# A nanobody against a SiaC family protein

The target is a bacterial SiaC family regulatory phosphoprotein domain-containing protein, possibly represented here by a single domain.

Target sequence: MENIKIEATDRSPEIDFDFANNKFNLRGESYPEDVTAFYGPVVAKLEEHLGNQDGAAIAFNFELIYFNSSSAKILMGLFDLLDDTADDGNEVTITWAYEEEDDNMQELGEEFGEDLENAKFVLKEIAT

The binder is a 123-residue nanobody, starting from: EVQLVESGGGVVQPGRSLRLSCAASGFIGLFTAMHWVRQAPGKGLEWIGNIRSGGKTRYNPSLKSLVTISRDDSTNTLYLQMNSLRAEDTAIYYCARSPPSVPRGDVGGFDSWGKGTLVTVSS

The site is mostly helical and includes hydrophobic target residues (V43, I74, M76, L78, L81) and acidic ones (E47, E48, D80, D84, D87, D88), with E117 in a loop. Numbering runs sequentially along each chain rather than following an antibody scheme. All structures and effects on binding described here are computed predictions, not laboratory measurements.

## Across the three CDRs

The first design makes the replacement F31T in CDR1. The starting nanobody has no reliable placement on the target, so the partners of F31 are unknown. Predicted affinity decreases. The variant cannot be placed reliably either, leaving no contacts to explain the loss.

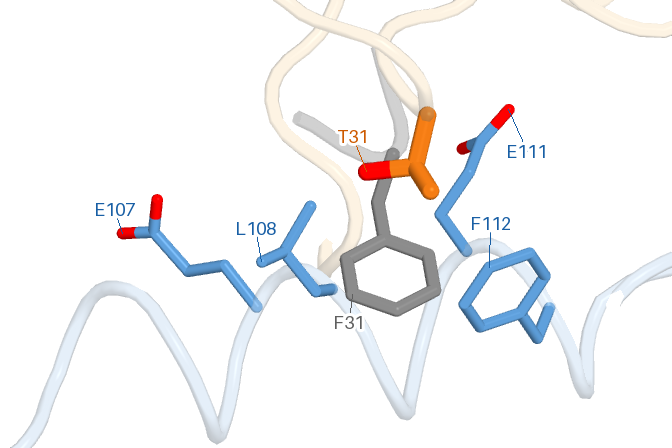
F31T, with the old binder laid onto the new pose, shows the old side chain in gray, the new in orange and target E107, L108, E111 and F112 in blue. Each close-up shows one of several predicted models, with close polar atoms joined by dashes; some don't hold up in repeat predictions, and the text doesn't count them.

R52Y swaps a CDR2 arginine, also without known partners, for an aromatic residue. It underperforms the start in silico. The pose stays uncertain, and so does the cause.

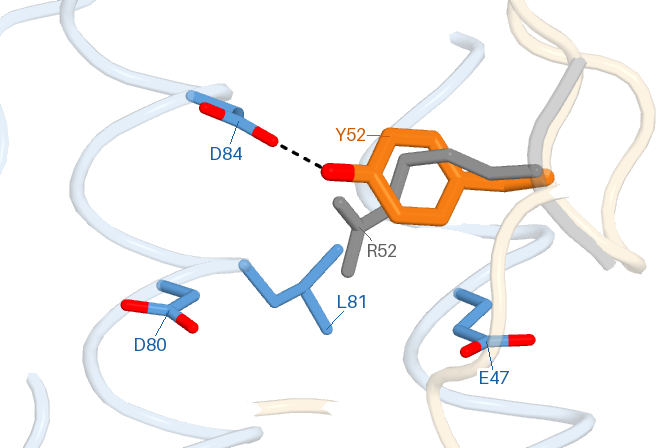
R52Y is shown with target E47, D80, L81 and D84.

G54H adds a side chain at another CDR2 position whose contacts are undefined. The result is a predicted loss, again without a dependable structure to interpret.

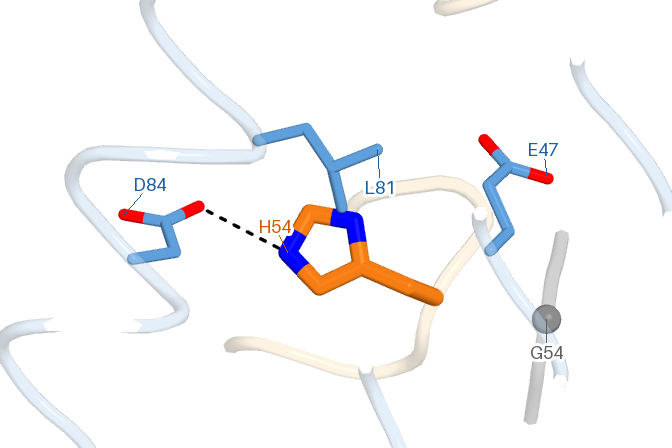
G54H appears with target E47, L81 and D84.

In CDR3, S101R replaces a small serine, with no assignable contacts, by a long, positive side chain. Predicted affinity increases, making this the best design so far. A credible pose emerges, with R101 lying against target M76 and D80 and hydrogen bonding to the backbone of target F112. Its reach and charge probably help anchor the loop on this acidic surface.

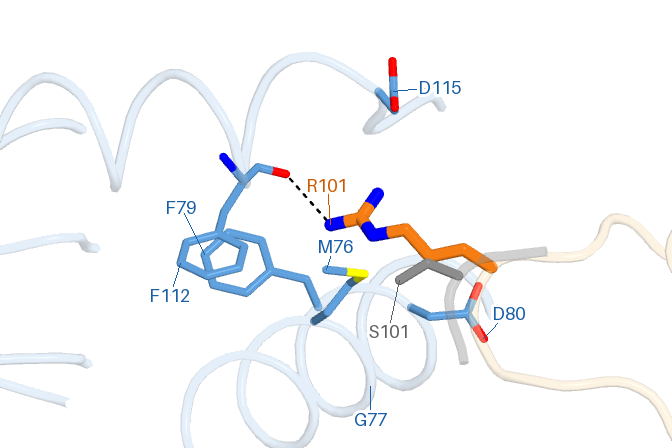
S101R is drawn with target M76, D80, F112 and D115.

With S101R carried forward, F31M alters a CDR1 ring that nestles among target V43, I74, G77, L78 and L81. A large predicted loss follows, and the complex is no longer well defined. Methionine is also hydrophobic, so this patch seems to need the shape of the flat, rigid ring, which threonine likewise lacks.

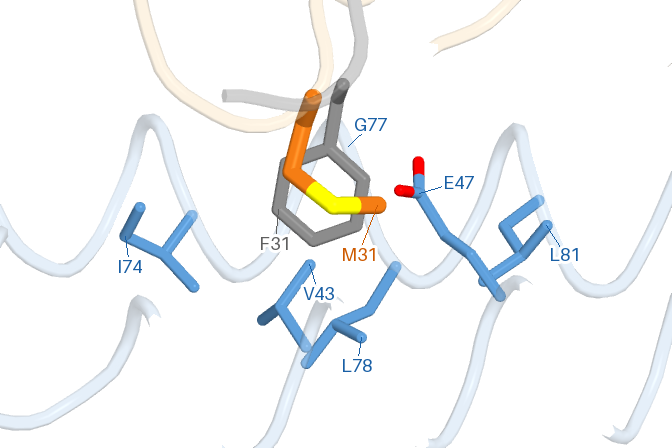
F31M is shown among target V43, I74, G77, L78 and L81.

## CDR3 and the target loop

P103K puts lysine in place of a CDR3 proline that has no consistent contact with the target. It outperforms the best design so far in silico and is kept alongside S101R. K103 forms a salt bridge with target E117, which apparently outweighs the loss of a hydrogen bond between the binder's G54 backbone and target E47.

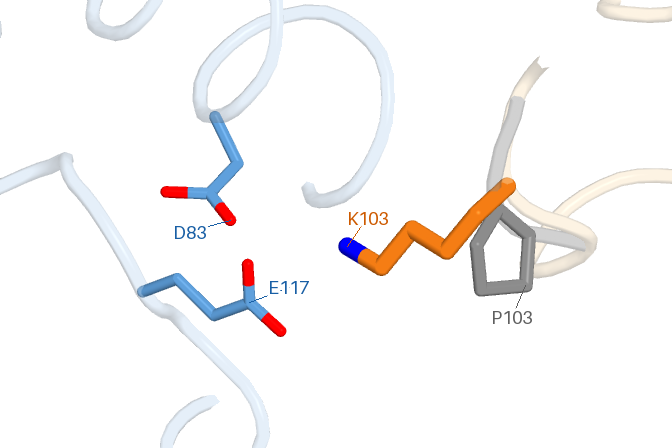
P103K appears with target D83 and E117.

K103R keeps the positive charge while reshaping the side chain paired with target E117. Predicted affinity decreases. R103 loses the salt bridge and only grazes target D84, suggesting that the pairing depends on lysine's geometry as well as its charge.

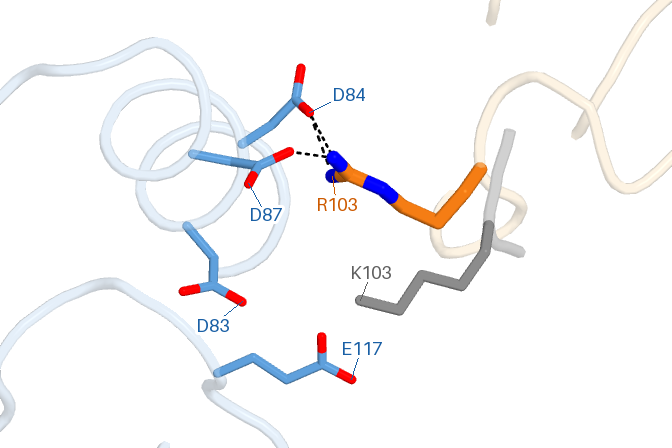
K103R is drawn with target D83, D84, D87 and E117.

## CDR2 and CDR3 along the acidic helices

R58S shortens a CDR2 residue that forms a salt bridge with target D88. The predicted loss is large, and the binder's position becomes uncertain. Serine has neither the length nor the charge to maintain that bridge, which likely explains the result.

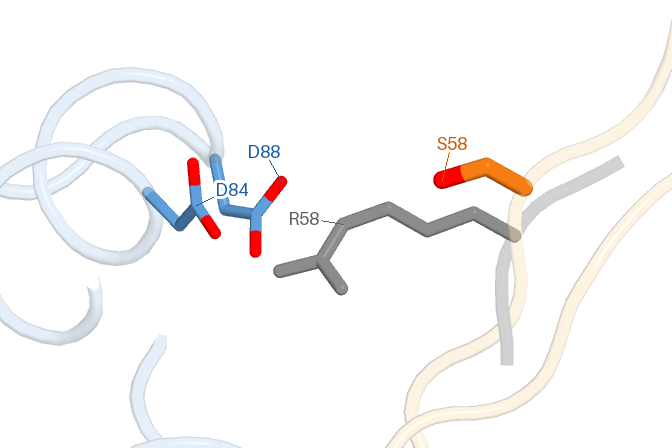
R58S is shown with target D84 and D88.

Binder R52 makes salt bridges with both target E47 and D84, and R52W exchanges it for a bulky, neutral ring system. This design underperforms badly in silico. No trustworthy pose remains, plausibly because tryptophan cannot balance the two carboxylates.

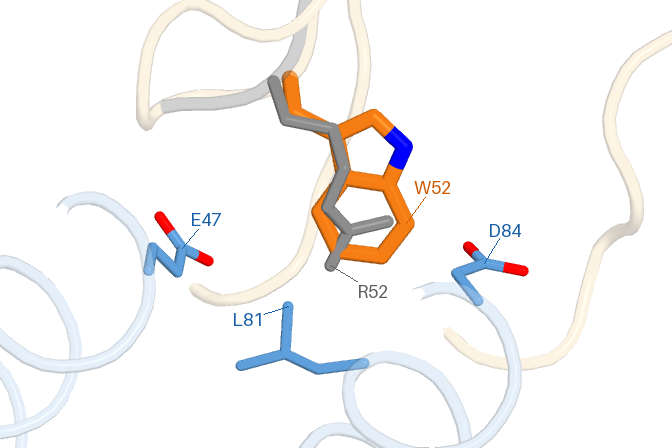
R52W appears with target E47, L81 and D84.

G54I introduces a branched hydrophobic side chain where CDR2 brushes target E47 and E48. Predicted affinity decreases sharply, and the new contacts cannot be assigned. Isoleucine may crowd these glutamates, or the loop may need a backbone shape that glycine adopts more easily.

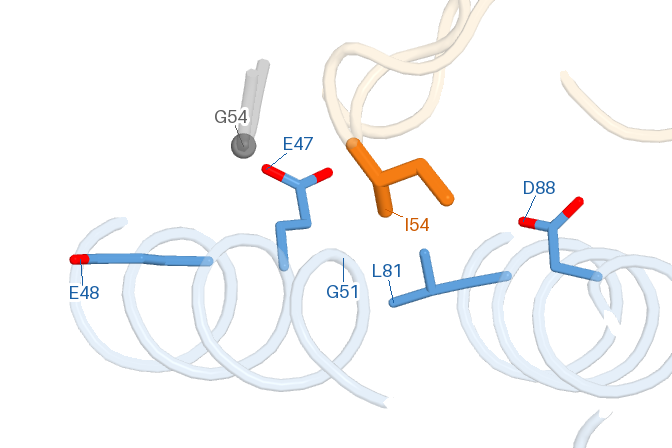
G54I is drawn with target E47, E48, G51, L81 and D88.

R101S restores the original CDR3 serine. In the best design so far, R101 rests against target M76 and D80, makes a backbone hydrogen bond with D80 and forms a salt bridge with target D115. The reversal brings a predicted loss. S101 holds no lasting contact, supporting the inference that this position benefits from arginine's reach and charge.

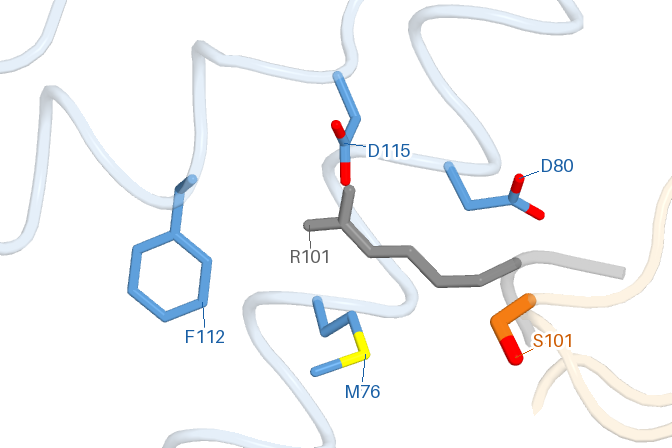
R101S is shown with target M76, D80, F112 and D115.

R52N places a small, neutral amide at the CDR2 position that bridges target E47 and D84. Predicted affinity decreases steeply, and the pose becomes unreliable. Tyrosine, tryptophan and asparagine differ widely in size but all lack a positive charge, which points to charge as an important feature here.

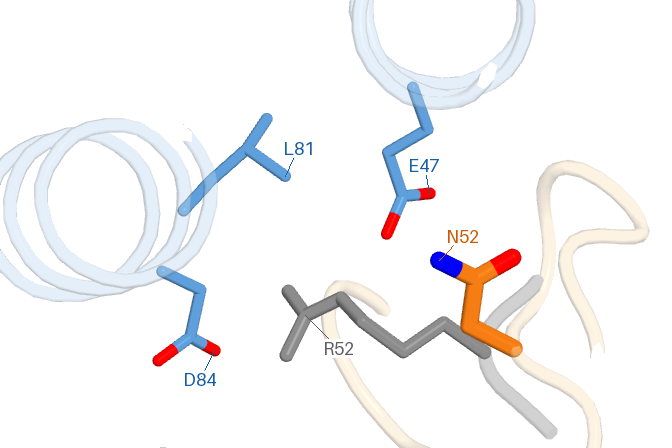
R52N appears with target E47, L81 and D84.

G54H returns, now on the S101R/P103K background, where the glycine lightly contacts target E47 and E48. It underperforms by a wide margin in silico and yields no dependable pose. As with isoleucine, added bulk or reduced backbone freedom could be responsible.

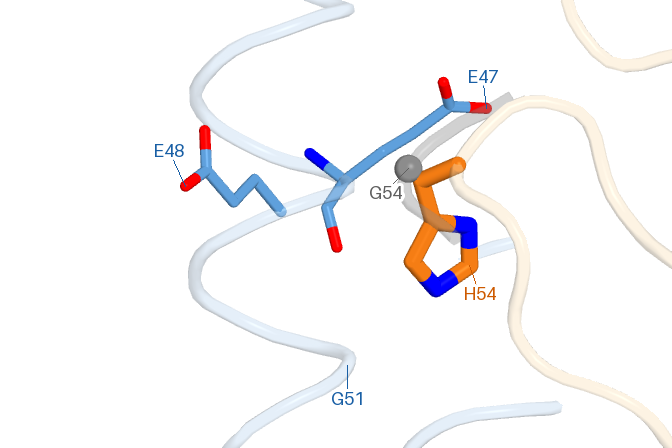
G54H is drawn with target E47, E48 and G51.

Next door in CDR2, S53H replaces a serine that hydrogen bonds to target E47. The outcome is a predicted loss. H53 leans on target A44 instead, and the binder's G54 backbone regains its hydrogen bond to E47. These contacts apparently do not make up for losing the small hydroxyl side chain.

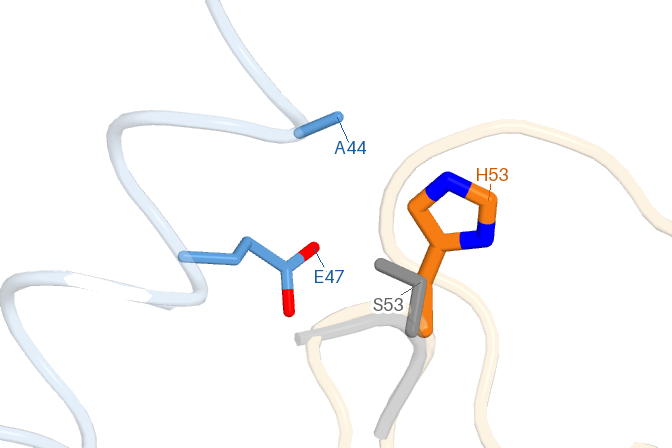
S53H is shown with target A44 and E47.

R104Y changes a CDR3 arginine that forms salt bridges with target D84, D87 and D88. Predicted affinity decreases. Y104 makes only marginal contact with D87, and a neutral ring is probably a poor match for this cluster of negative charge.

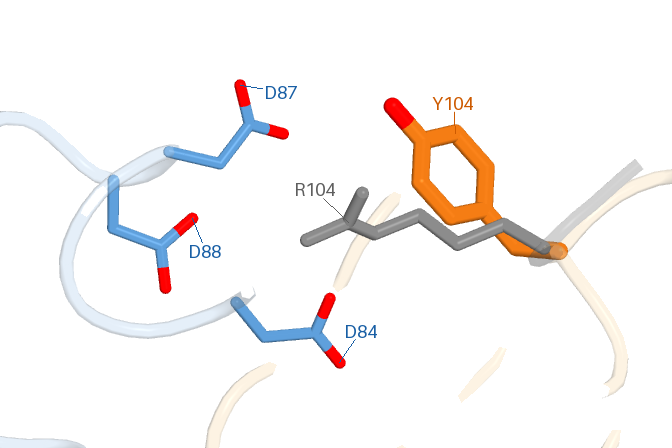
R104Y appears with target D84, D87 and D88.

P100I substitutes isoleucine for a CDR3 proline that just skims target G77 and D80. The predicted gain is large, and the replacement joins S101R/P103K in the best design so far. I100 presses against target D80 and L81, while binder L30 gains contact with target V43. Some interactions disappear: binder F27 leaves target T36, binder R52 loses its salt bridge to target E47, and binder R101 leaves target M76. Better nonpolar packing is a likely cause of the gain, although removing proline's backbone constraint may also let the interface settle differently.

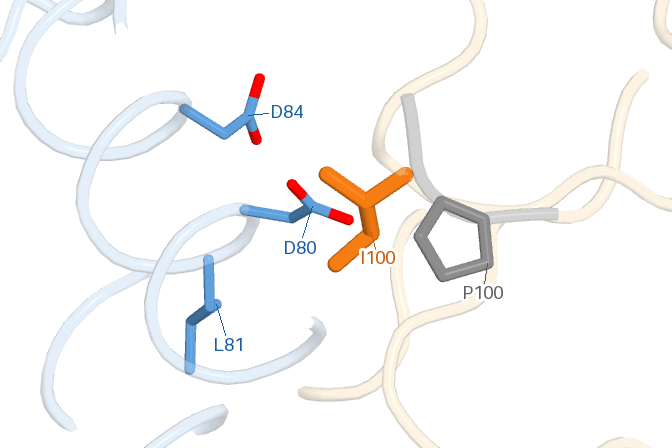
P100I, with the old binder laid onto the new pose, is shown with target D80, L81 and D84.

On that background, K56F puts an aromatic ring in place of a CDR2 lysine lying against target G51. The design strongly underperforms in silico. F56 still meets G51 and also reaches target D88, but binder L30 loses target V43, binder R52 loses target L81, and binder R104 loses its salt bridge to target D84. The ring may shift the binder, and dropping a positive charge near an acidic surface may add to the cost.

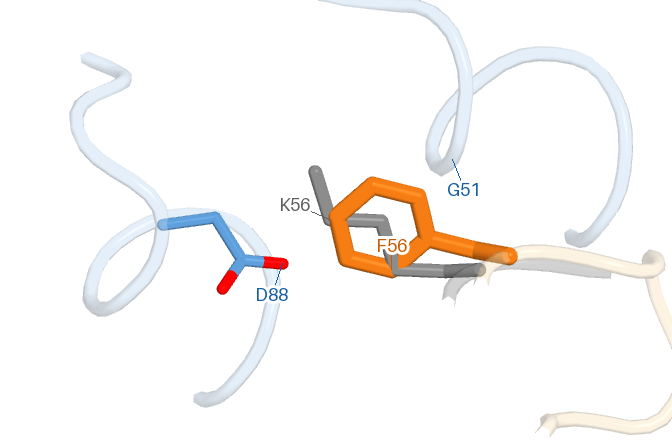
K56F is drawn with target G51 and D88.

## The whole interface

The best design overall is P100I/S101R/P103K, with a large predicted gain over the start and a confidently modelled interface.

Final sequence: EVQLVESGGGVVQPGRSLRLSCAASGFIGLFTAMHWVRQAPGKGLEWIGNIRSGGKTRYNPSLKSLVTISRDDSTNTLYLQMNSLRAEDTAIYYCARSPIRVKRGDVGGFDSWGKGTLVTVSS

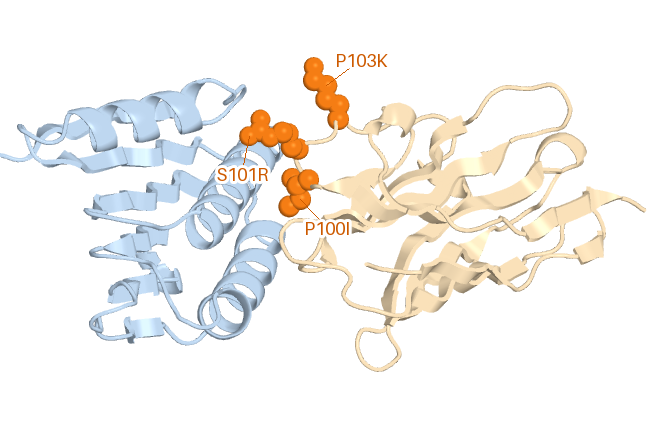
The final complex shows the target in pale blue and the binder in pale orange, with side chains that differ from the start as orange spheres.

The predictions favor a binder that covers the target's hydrophobic patch and pairs with the acidic residues around it. For packing, they favor phenylalanine at binder position 31, against target V43, I74, G77, L78 and L81, and isoleucine at 100, against target D80 and L81. Binder L30 extends this contact to target G40 and V43, though it is never varied.

For charge pairing, they favor arginine at binder positions 52, 58 and 104, facing the target's D84, D87 and D88 cluster, and at 101, which pairs with target D80 in the final model. Lysine is preferred at 103, for target E117, and at 56, beside target G51. Small residues suit binder positions 53 and 54, where serine and glycine beat the larger alternatives tried.

The predictions disfavor neutral replacements for these basic residues and extra bulk near target E47. They also caution against assuming that similar side chains are interchangeable, since both F31M and K103R lower predicted affinity.